Side-chain swaps in a nanobody modelled against UPF0145 protein EUBHAL_00542

Target, the bacterial UPF0145 protein EUBHAL_00542: MLLVTTERIAGREIEPLGIVEGSSVQTVHAGKDIMNSLKTLVGGELTSYTEMMEKARTLAIDKMVRNAEQMGADAVVCVRYSSSEVMQGAAEVLVYGTAVRLI

Starting nanobody: QVQLVESGGGLVQAGGSLRLSCAASGFTSGYYQDYWYRQAPGKEREWVAAIRSSSGYTRYADSVKGRFTISRDNAKNTVYLQMNSLKPEDTAVYYCNVLTQSKYLLIEEYWGQGTQVTVSA

Predicted structure:
Amino acid sequence: MLLVTTERIAGREIEPLGIVEGSSVQTVHAGKDIMNSLKTLVGGELTSYTEMMEKARTLAIDKMVRNAEQMGADAVVCVRYSSSEVMQGAAEVLVYGTAVRLI
Amino acid sequence: QVQLVESGGGLVQAGGSLRLSCAASGFTSGYYQDYWYRQAPGKEREWVAAIRSSSGYTRYADSVKGRFTISRDNAKNTVYLQMNSLKPEDTAVYYCNVLTQSKYLLIEEYWGQGTQVTVSA
Repeated sequence: MLLVTTERIAGREIEPLGIVEGSSVQTVHAGKDIMNSLKTLVGGELTSYTEMMEKARTLAIDKMVRNAEQMGADAVVCVRYSSSEVMQGAAEVLVYGTAVRLI
Repeated sequence: QVQLVESGGGLVQAGGSLRLSCAASGFTSGYYQDYWYRQAPGKEREWVAAIRSSSGYTRYADSVKGRFTISRDNAKNTVYLQMNSLKPEDTAVYYCNVLTQSKYLLIEEYWGQGTQVTVSA
């Protein structure tokens, strides 16, 4: 599945198929919250949160790609990410775009 | 360096069959999609068929549905176009085309040199 944030792919005509999306909700364990708080005190990167959000983005993309494949798409254009806190200690990553066929 | 080499073109009588091959080399990794295009004299290049490397999903232009079959041998890194029930209208240069993308990088495009298919009445 080709993924781009642009509306077009150079040198190709596109046939729009529709909106596709994928989401992932990830939680942070209490032990990891304590360790990240300690890292904040010493001025370091919150690597456990970074890894969680990277996983959430990867899972969201994988779900969107599977949905686009079921539509018969070649690519997803206008790819956008959105993230939000669903509740304390849980975040959602949403990814969406337009599934297209290239001709 | 990526290279695409088409073969299998030639002269055939109407109603006959040909199998085109596109051998690919120099791909290191990533996602890719394989296409066949054709261009008849004095006409614009047109899409014929597509196959996705990840799922094997196939698509065909309406003019060739039911007559042409695209396939891929992943072990040989080769794409095929089986052309059955050929018509004079299928006469064209057939081009192998690949789109590829490595994780969030730009889309890269590769074309073969083309192979001539001539269908006589």

The site combined the target's N-terminal residues M1 to V4, its nearby I9 and R12, the segment G72 to D74 and the strand R101 to I103. The nanobody met it with all three CDR loops and the framework residues Y37 and W47. Numbering is sequential along each chain and follows no antibody scheme. All structures and all effects on binding were computed, and none was measured. Every swap was in the binder, and each trial was compared with its parent, the best design up to that point.

In trial 1, Y32V+S55G+Y57R ranked far worse. Binder Y32 and S55 had no steady target contacts, while Y57 in CDR2 lay against target G72. The variant could not be placed reliably, and the old contacts did not explain so large a drop.

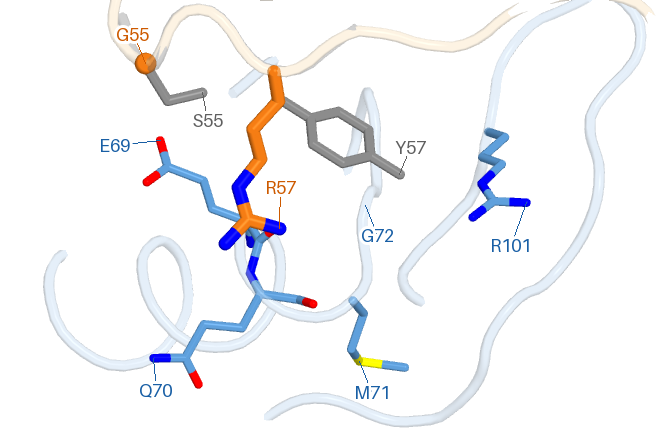
Y57R and S55G overlaid on the parent's pose near target E69, G72 and R101, with old side chains gray, new ones orange and target residues blue. Dashes in these pictures mark polar contacts in a single prediction; the text counts only contacts that most of the models share.

Trial 2, Y31L+Y57I+I107L, ranked lower. Leucine lacked the hydroxyl of binder Y31 in CDR1, which had hydrogen-bonded to the backbone of target M1 and packed on M1 and L2. The other swaps reshaped nonpolar contacts with target G72 and with L2, V4 and I9. The pose was too uncertain to single out a cause.

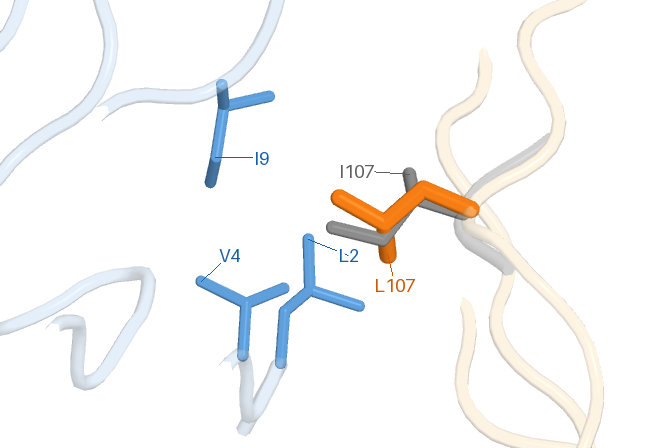
I107L beside target L2, V4 and I9.

For Y35E+R52P+Y57V, in trial 3, the predicted effect was strongly negative, and no dependable pose emerged. Binder Y35 had only grazed target R12, D74 and L102, and R52 had hydrogen-bonded to the backbone of target A73. Glutamate near an aspartate may have been repelled, and proline could have distorted CDR2.

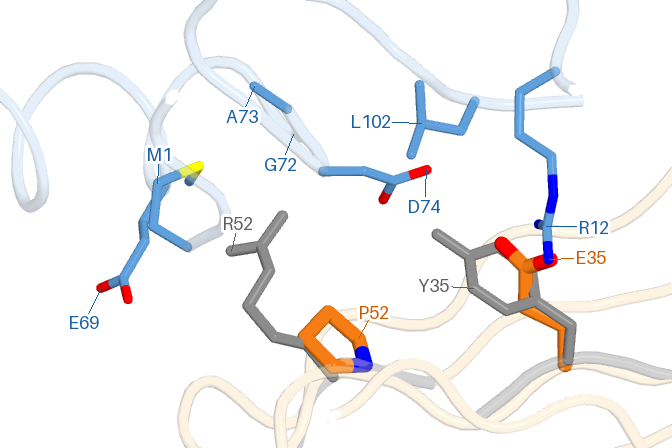
R52P and Y35E overlaid on the parent's pose near target R12, A73, D74 and L102.

Q33L+I107Y ranked worse in trial 4. Binder Q33 had packed on target L2 and D74 and hydrogen-bonded to the D74 backbone. Tyrosine may have been too bulky for the nonpolar patch under binder I107 in CDR3, though the unresolved pose left this open.

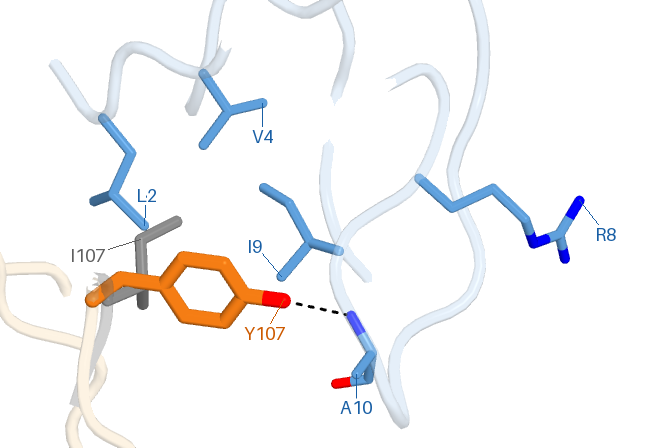
I107Y beside target L2, V4 and I9.

Trial 5 combined Y31L+Q33L+Y35L and ranked much lower. Three CDR1 side chains became leucines, none able to hydrogen-bond to target M1 or D74. Added hydrophobicity alone was evidently not enough, and the binder's placement became uncertain.

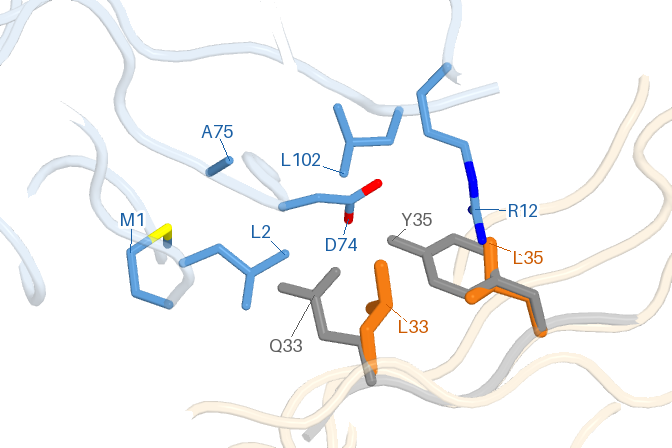
Q33L and Y35L overlaid on the parent's pose near target L2, R12 and D74.

The predicted effect of Y31W+L99I, in trial 6, was negative. Binder L99 in CDR3 had packed between target L2 and R12. Isoleucine branches closer to the backbone and may have fitted less well, but the larger ring beside target M1 could also have been responsible. No trustworthy pose was obtained.

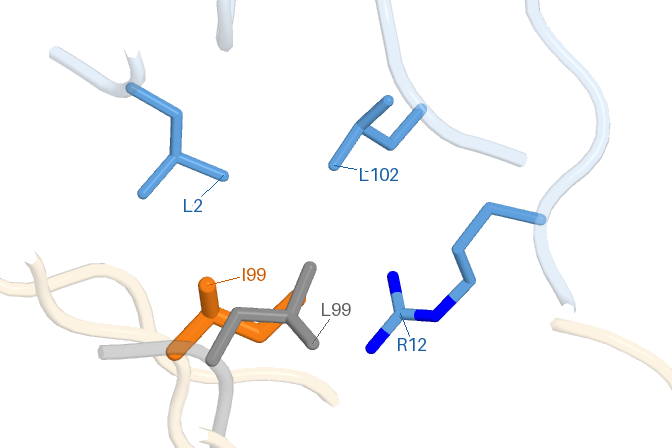
L99I beside target L2, R12 and L102.

In trial 7, R52D+Y57G+R59K ranked far lower, without a settled pose. Binder R59 had formed a salt bridge with target D74, hydrogen-bonded to the L102 backbone and packed on R101 despite their like charges. Lysine kept the charge but not arginine's broad, flat bonding group, while R52D brought an acid toward target D74 and glycine removed the ring from G72.

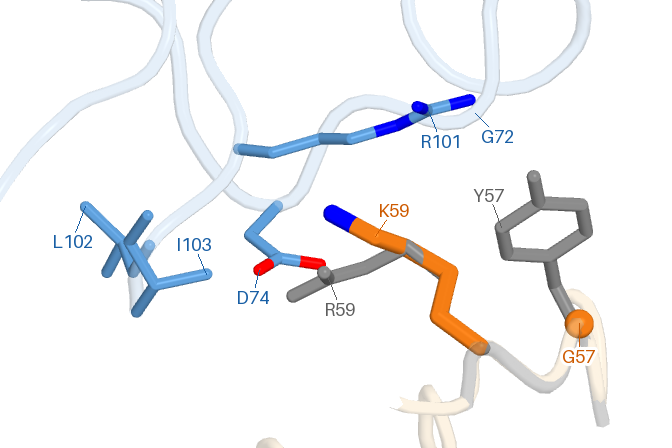
R59K and Y57G overlaid on the parent's pose near target G72, D74, R101 and L102.

Y35F+N97M+I107M ranked much worse in trial 8. Methionine could not replace the hydrogen bond from binder N97 to target R12, and the other swaps removed a hydroxyl near R12 and loosened the shape of a packing side chain. Each was a possible cost, since the model gave no reliable arrangement.

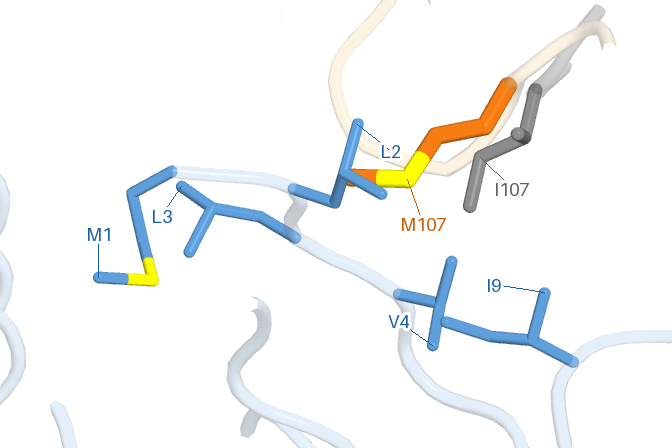
I107M overlaid on the parent's pose near target L2, V4 and I9.

Trial 9, R52F+T100Y, had a negative predicted effect. Aromatic rings replaced the binder arginine bonded to target A73 and a threonine that only brushed target L2. The pose was doubtful, so no compensating packing could be identified.

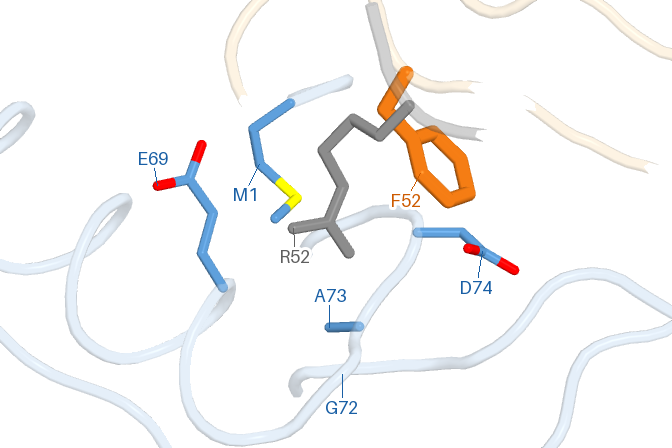
R52F beside target E69, A73 and D74.

R52F+S54G+R59E ranked far worse in trial 10 and could not be positioned with confidence. Binder S54 had scarcely reached target E69. The likelier cost was R59E, which turned the salt-bridge partner of target D74 into a like charge while R52F removed another nearby arginine.

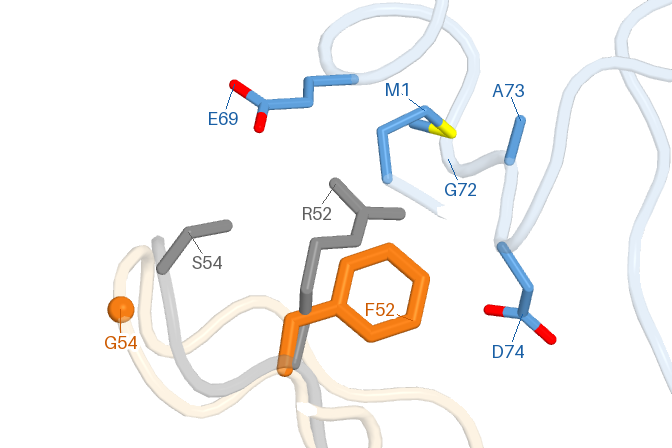
R52F and S54G overlaid on the parent's pose near target E69, A73 and D74.

In trial 11, R52T+S53W+I107V ranked about level with the parent, which was retained. Binder T52 lost the bond to target A73, W53 found no steady contact, and V107 kept target I9 but not L2 or V4. Binder Y104 also left target I61. The contacts did not explain why these losses were tolerated, but neither R52 nor I107 appeared indispensable in this parent.

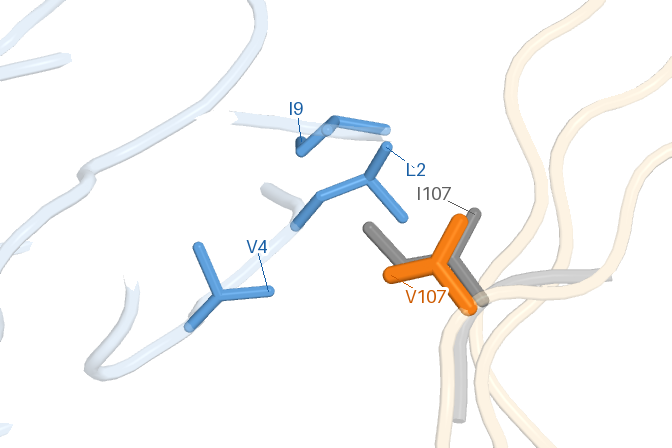
I107V beside target L2, V4 and I9.

For trial 12, Q33H+L99E+Y104M, the predicted effect was strongly negative. The swaps altered contacts with target D74, L2, R12 and I61. Glutamate at binder position 99 might have paired with target R12, but it also put a charge against nonpolar L2. No credible pose was available to test either idea.

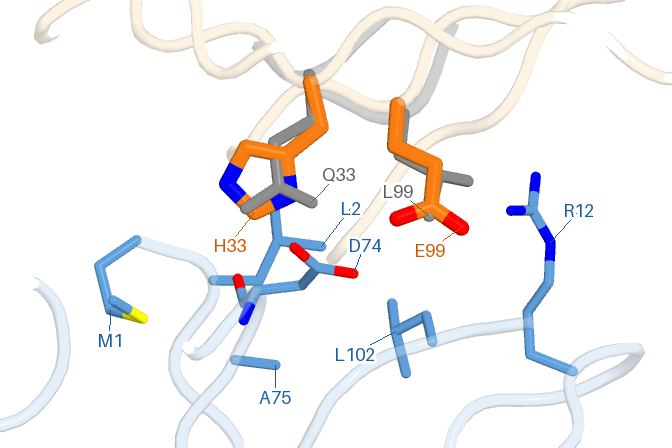
Q33H and L99E overlaid on the parent's pose near target L2, R12 and D74.

Y32V+Q33I ranked better in trial 13 and became the parent. Binder I33 still packed on target L2 and D74 without the glutamine's hydrogen bond, and V32 made no steady contact. Elsewhere, binder Y35 gained packing on target R12, and R52 gained a hydrogen bond to the backbone of target E69. Two compact, beta-branched side chains may have helped CDR1 and its neighbours settle, although neither swap was tested alone.

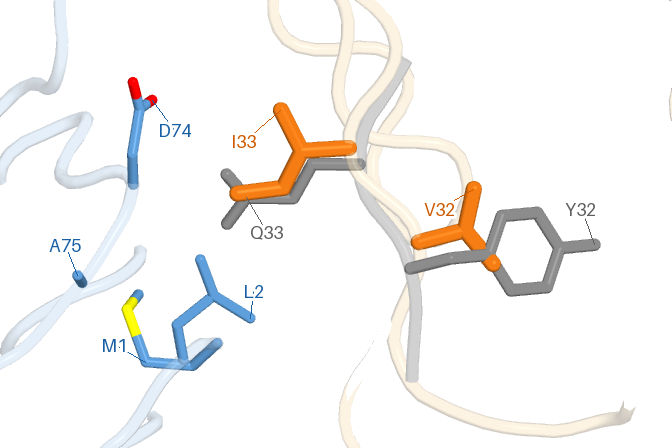
Q33I and Y32V beside target M1, L2 and D74.

Trial 14, Y31R+S55G, ranked higher and was carried forward. Binder R31 gave up the tyrosine's contacts with target M1 and L2, G55 had no steady contact, and I33 no longer packed on L2. These losses did not account for the gain. Binder V32 lay against target M1 and L2 in this new parent, suggesting that it had taken over part of the tyrosine's role.

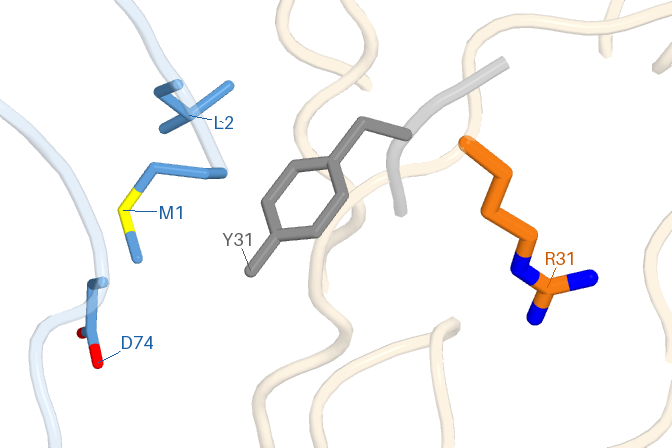
Y31R beside target M1, L2 and D74.

In trial 15, V32I+Y57Q+Q101W ranked far worse. Binder Y57 had by now both packed on target G72 and bonded to its backbone, while binder Q101 had packed on target L2 and bonded to the L3 backbone. Enlarging both residues 32 and 101 may have crowded the target's N-terminus, but the pose was too unsure to confirm it.

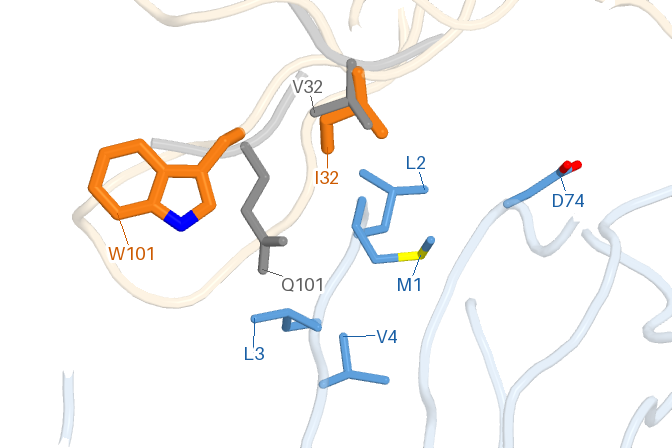
Q101W and V32I overlaid on the parent's pose near target M1, L2 and L3.

The predicted effect of V32F+I33Y, in trial 16, was strongly negative, with no firm pose. Rings replaced the compact binder side chains resting on target M1, L2 and D74. Position 32 had held a tyrosine in the starting design, so the likelier difficulty was a ring at 33 or two rings side by side.

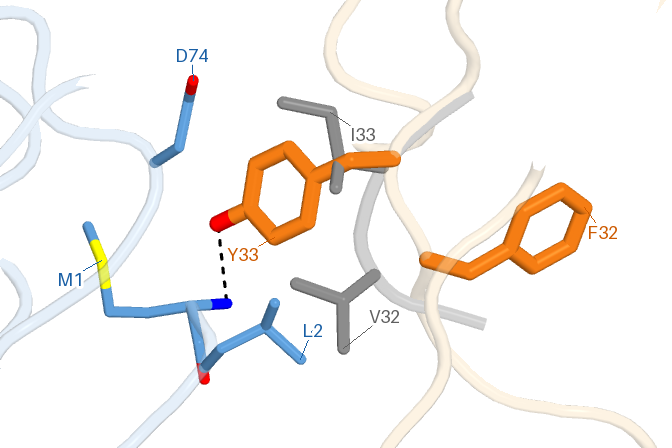
I33Y and V32F beside target M1, L2 and D74.

Y57R+Y104G+E109D ranked better in trial 17 and became the parent. Binder R57 kept the contacts with target G72 and added a hydrogen bond to the A73 backbone and a salt bridge with D74. Binder D109 preserved the salt bridge with target R12, and Y104 had already lost steady contact. Binder Y35 traded a hydrogen bond with target D74 for one with the L102 backbone and packed on L102 and I103, while Y37 and R52 lost packing on target I103 and E69, respectively.

The extra positive charge at target D74 was a plausible source of the gain, though it was not isolated. Y57R, like Y32V and S55G, had been part of the much lower-ranked trial 1, so the value of these swaps apparently depended on the residues around them.

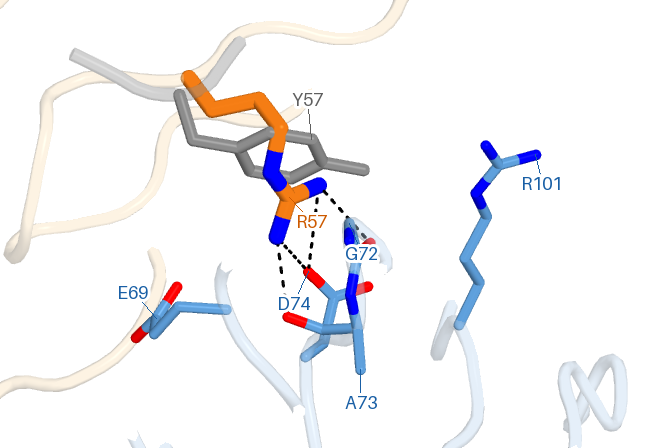
Y57R beside target G72, A73 and D74.

In trial 18, Y35F+R52N+R57T ranked far lower, and the pose shifted. Binder R52 had formed salt bridges with target E69 and D74, and R57 with D74, but neither shorter, neutral replacement kept a steady contact. Without the hydroxyl, binder F35 lost the bond to target L102 and only skimmed L102 and R12. The drop probably reflected the combined loss of these polar links.

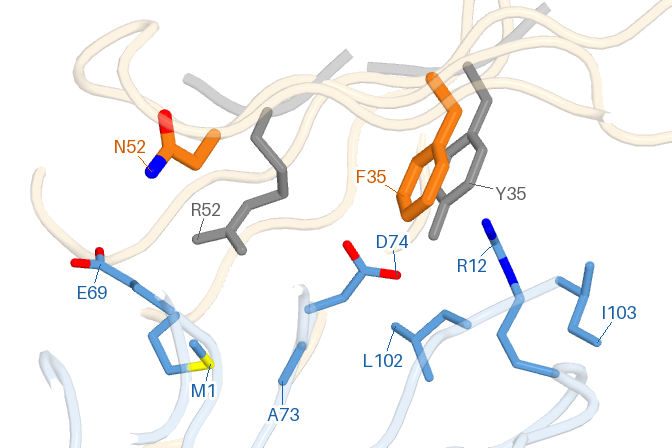
Y35F and R52N beside target E69, A73, D74 and L102.

Trial 19, R52K+S54V+D109I, ranked much worse. Binder K52 kept the links to target E69 and A73 but lost D74, and V54 made no steady contact. Binder I109 could not form the salt bridge with target R12, and Y35 stopped packing on target I103. Losing salt bridges on two sides of the site was the likely cost.

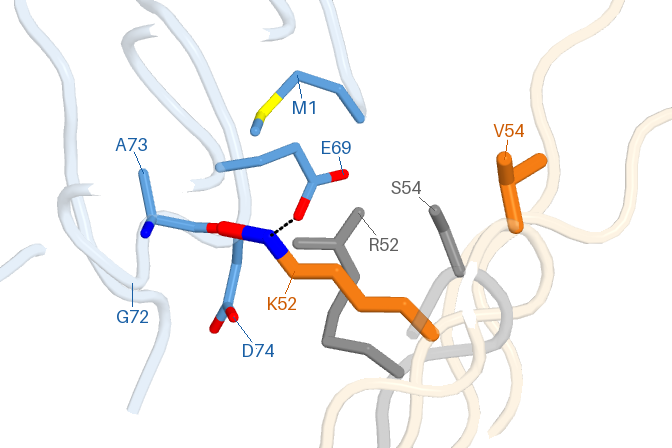
R52K and S54V beside target E69, A73 and D74.

The best design overall came from trial 17. It carried Y31R+Y32V+Q33I+S55G+Y57R+Y104G+E109D, ranked far better than the start and had a confidently predicted interface.

Final nanobody: QVQLVESGGGLVQAGGSLRLSCAASGFTSGRVIDYWYRQAPGKEREWVAAIRSSGGRTRYADSVKGRFTISRDNAKNTVYLQMNSLKPEDTAVYYCNVLTQSKGLLIEDYWGQGTQVTVSA

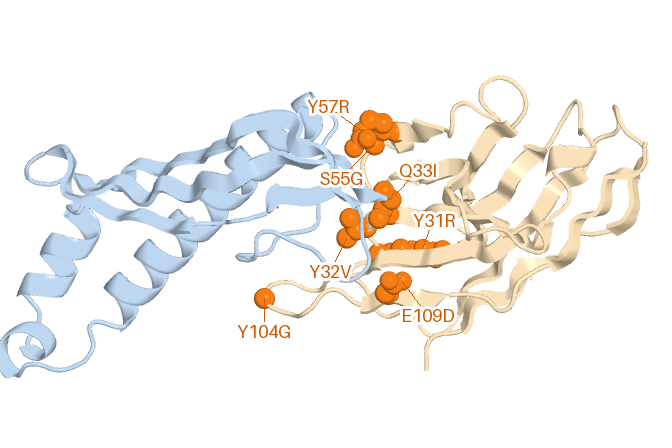
The final complex, with the target pale blue, the binder pale orange and the side chains that differ from the start as orange spheres.

The predictions favored arginines at binder positions 52, 57 and 59, whose long side chains could pair with target D74 while also bonding to the backbone at G72, A73 or L102. Across the site, target R12 was met by an acid at binder 109 and by N97. The nonpolar patch of target M1, L2, V4 and I9 suited compact aliphatic residues, namely binder V32, L99 and I107, with I33 resting on target D74. Binder Q101, Y35 and Y37 supplied hydrogen bonds to the backbone of target L3, L102 and I103, respectively, and binder W47 covered I103.

The predictions disfavored acids near target D74, stripping several CDR2 arginines at once, paired rings at binder 32 and 33, and nonpolar replacements for the polar partners of target R12. Because every trial combined swaps, these preferences were better supported as a pattern than for any single residue.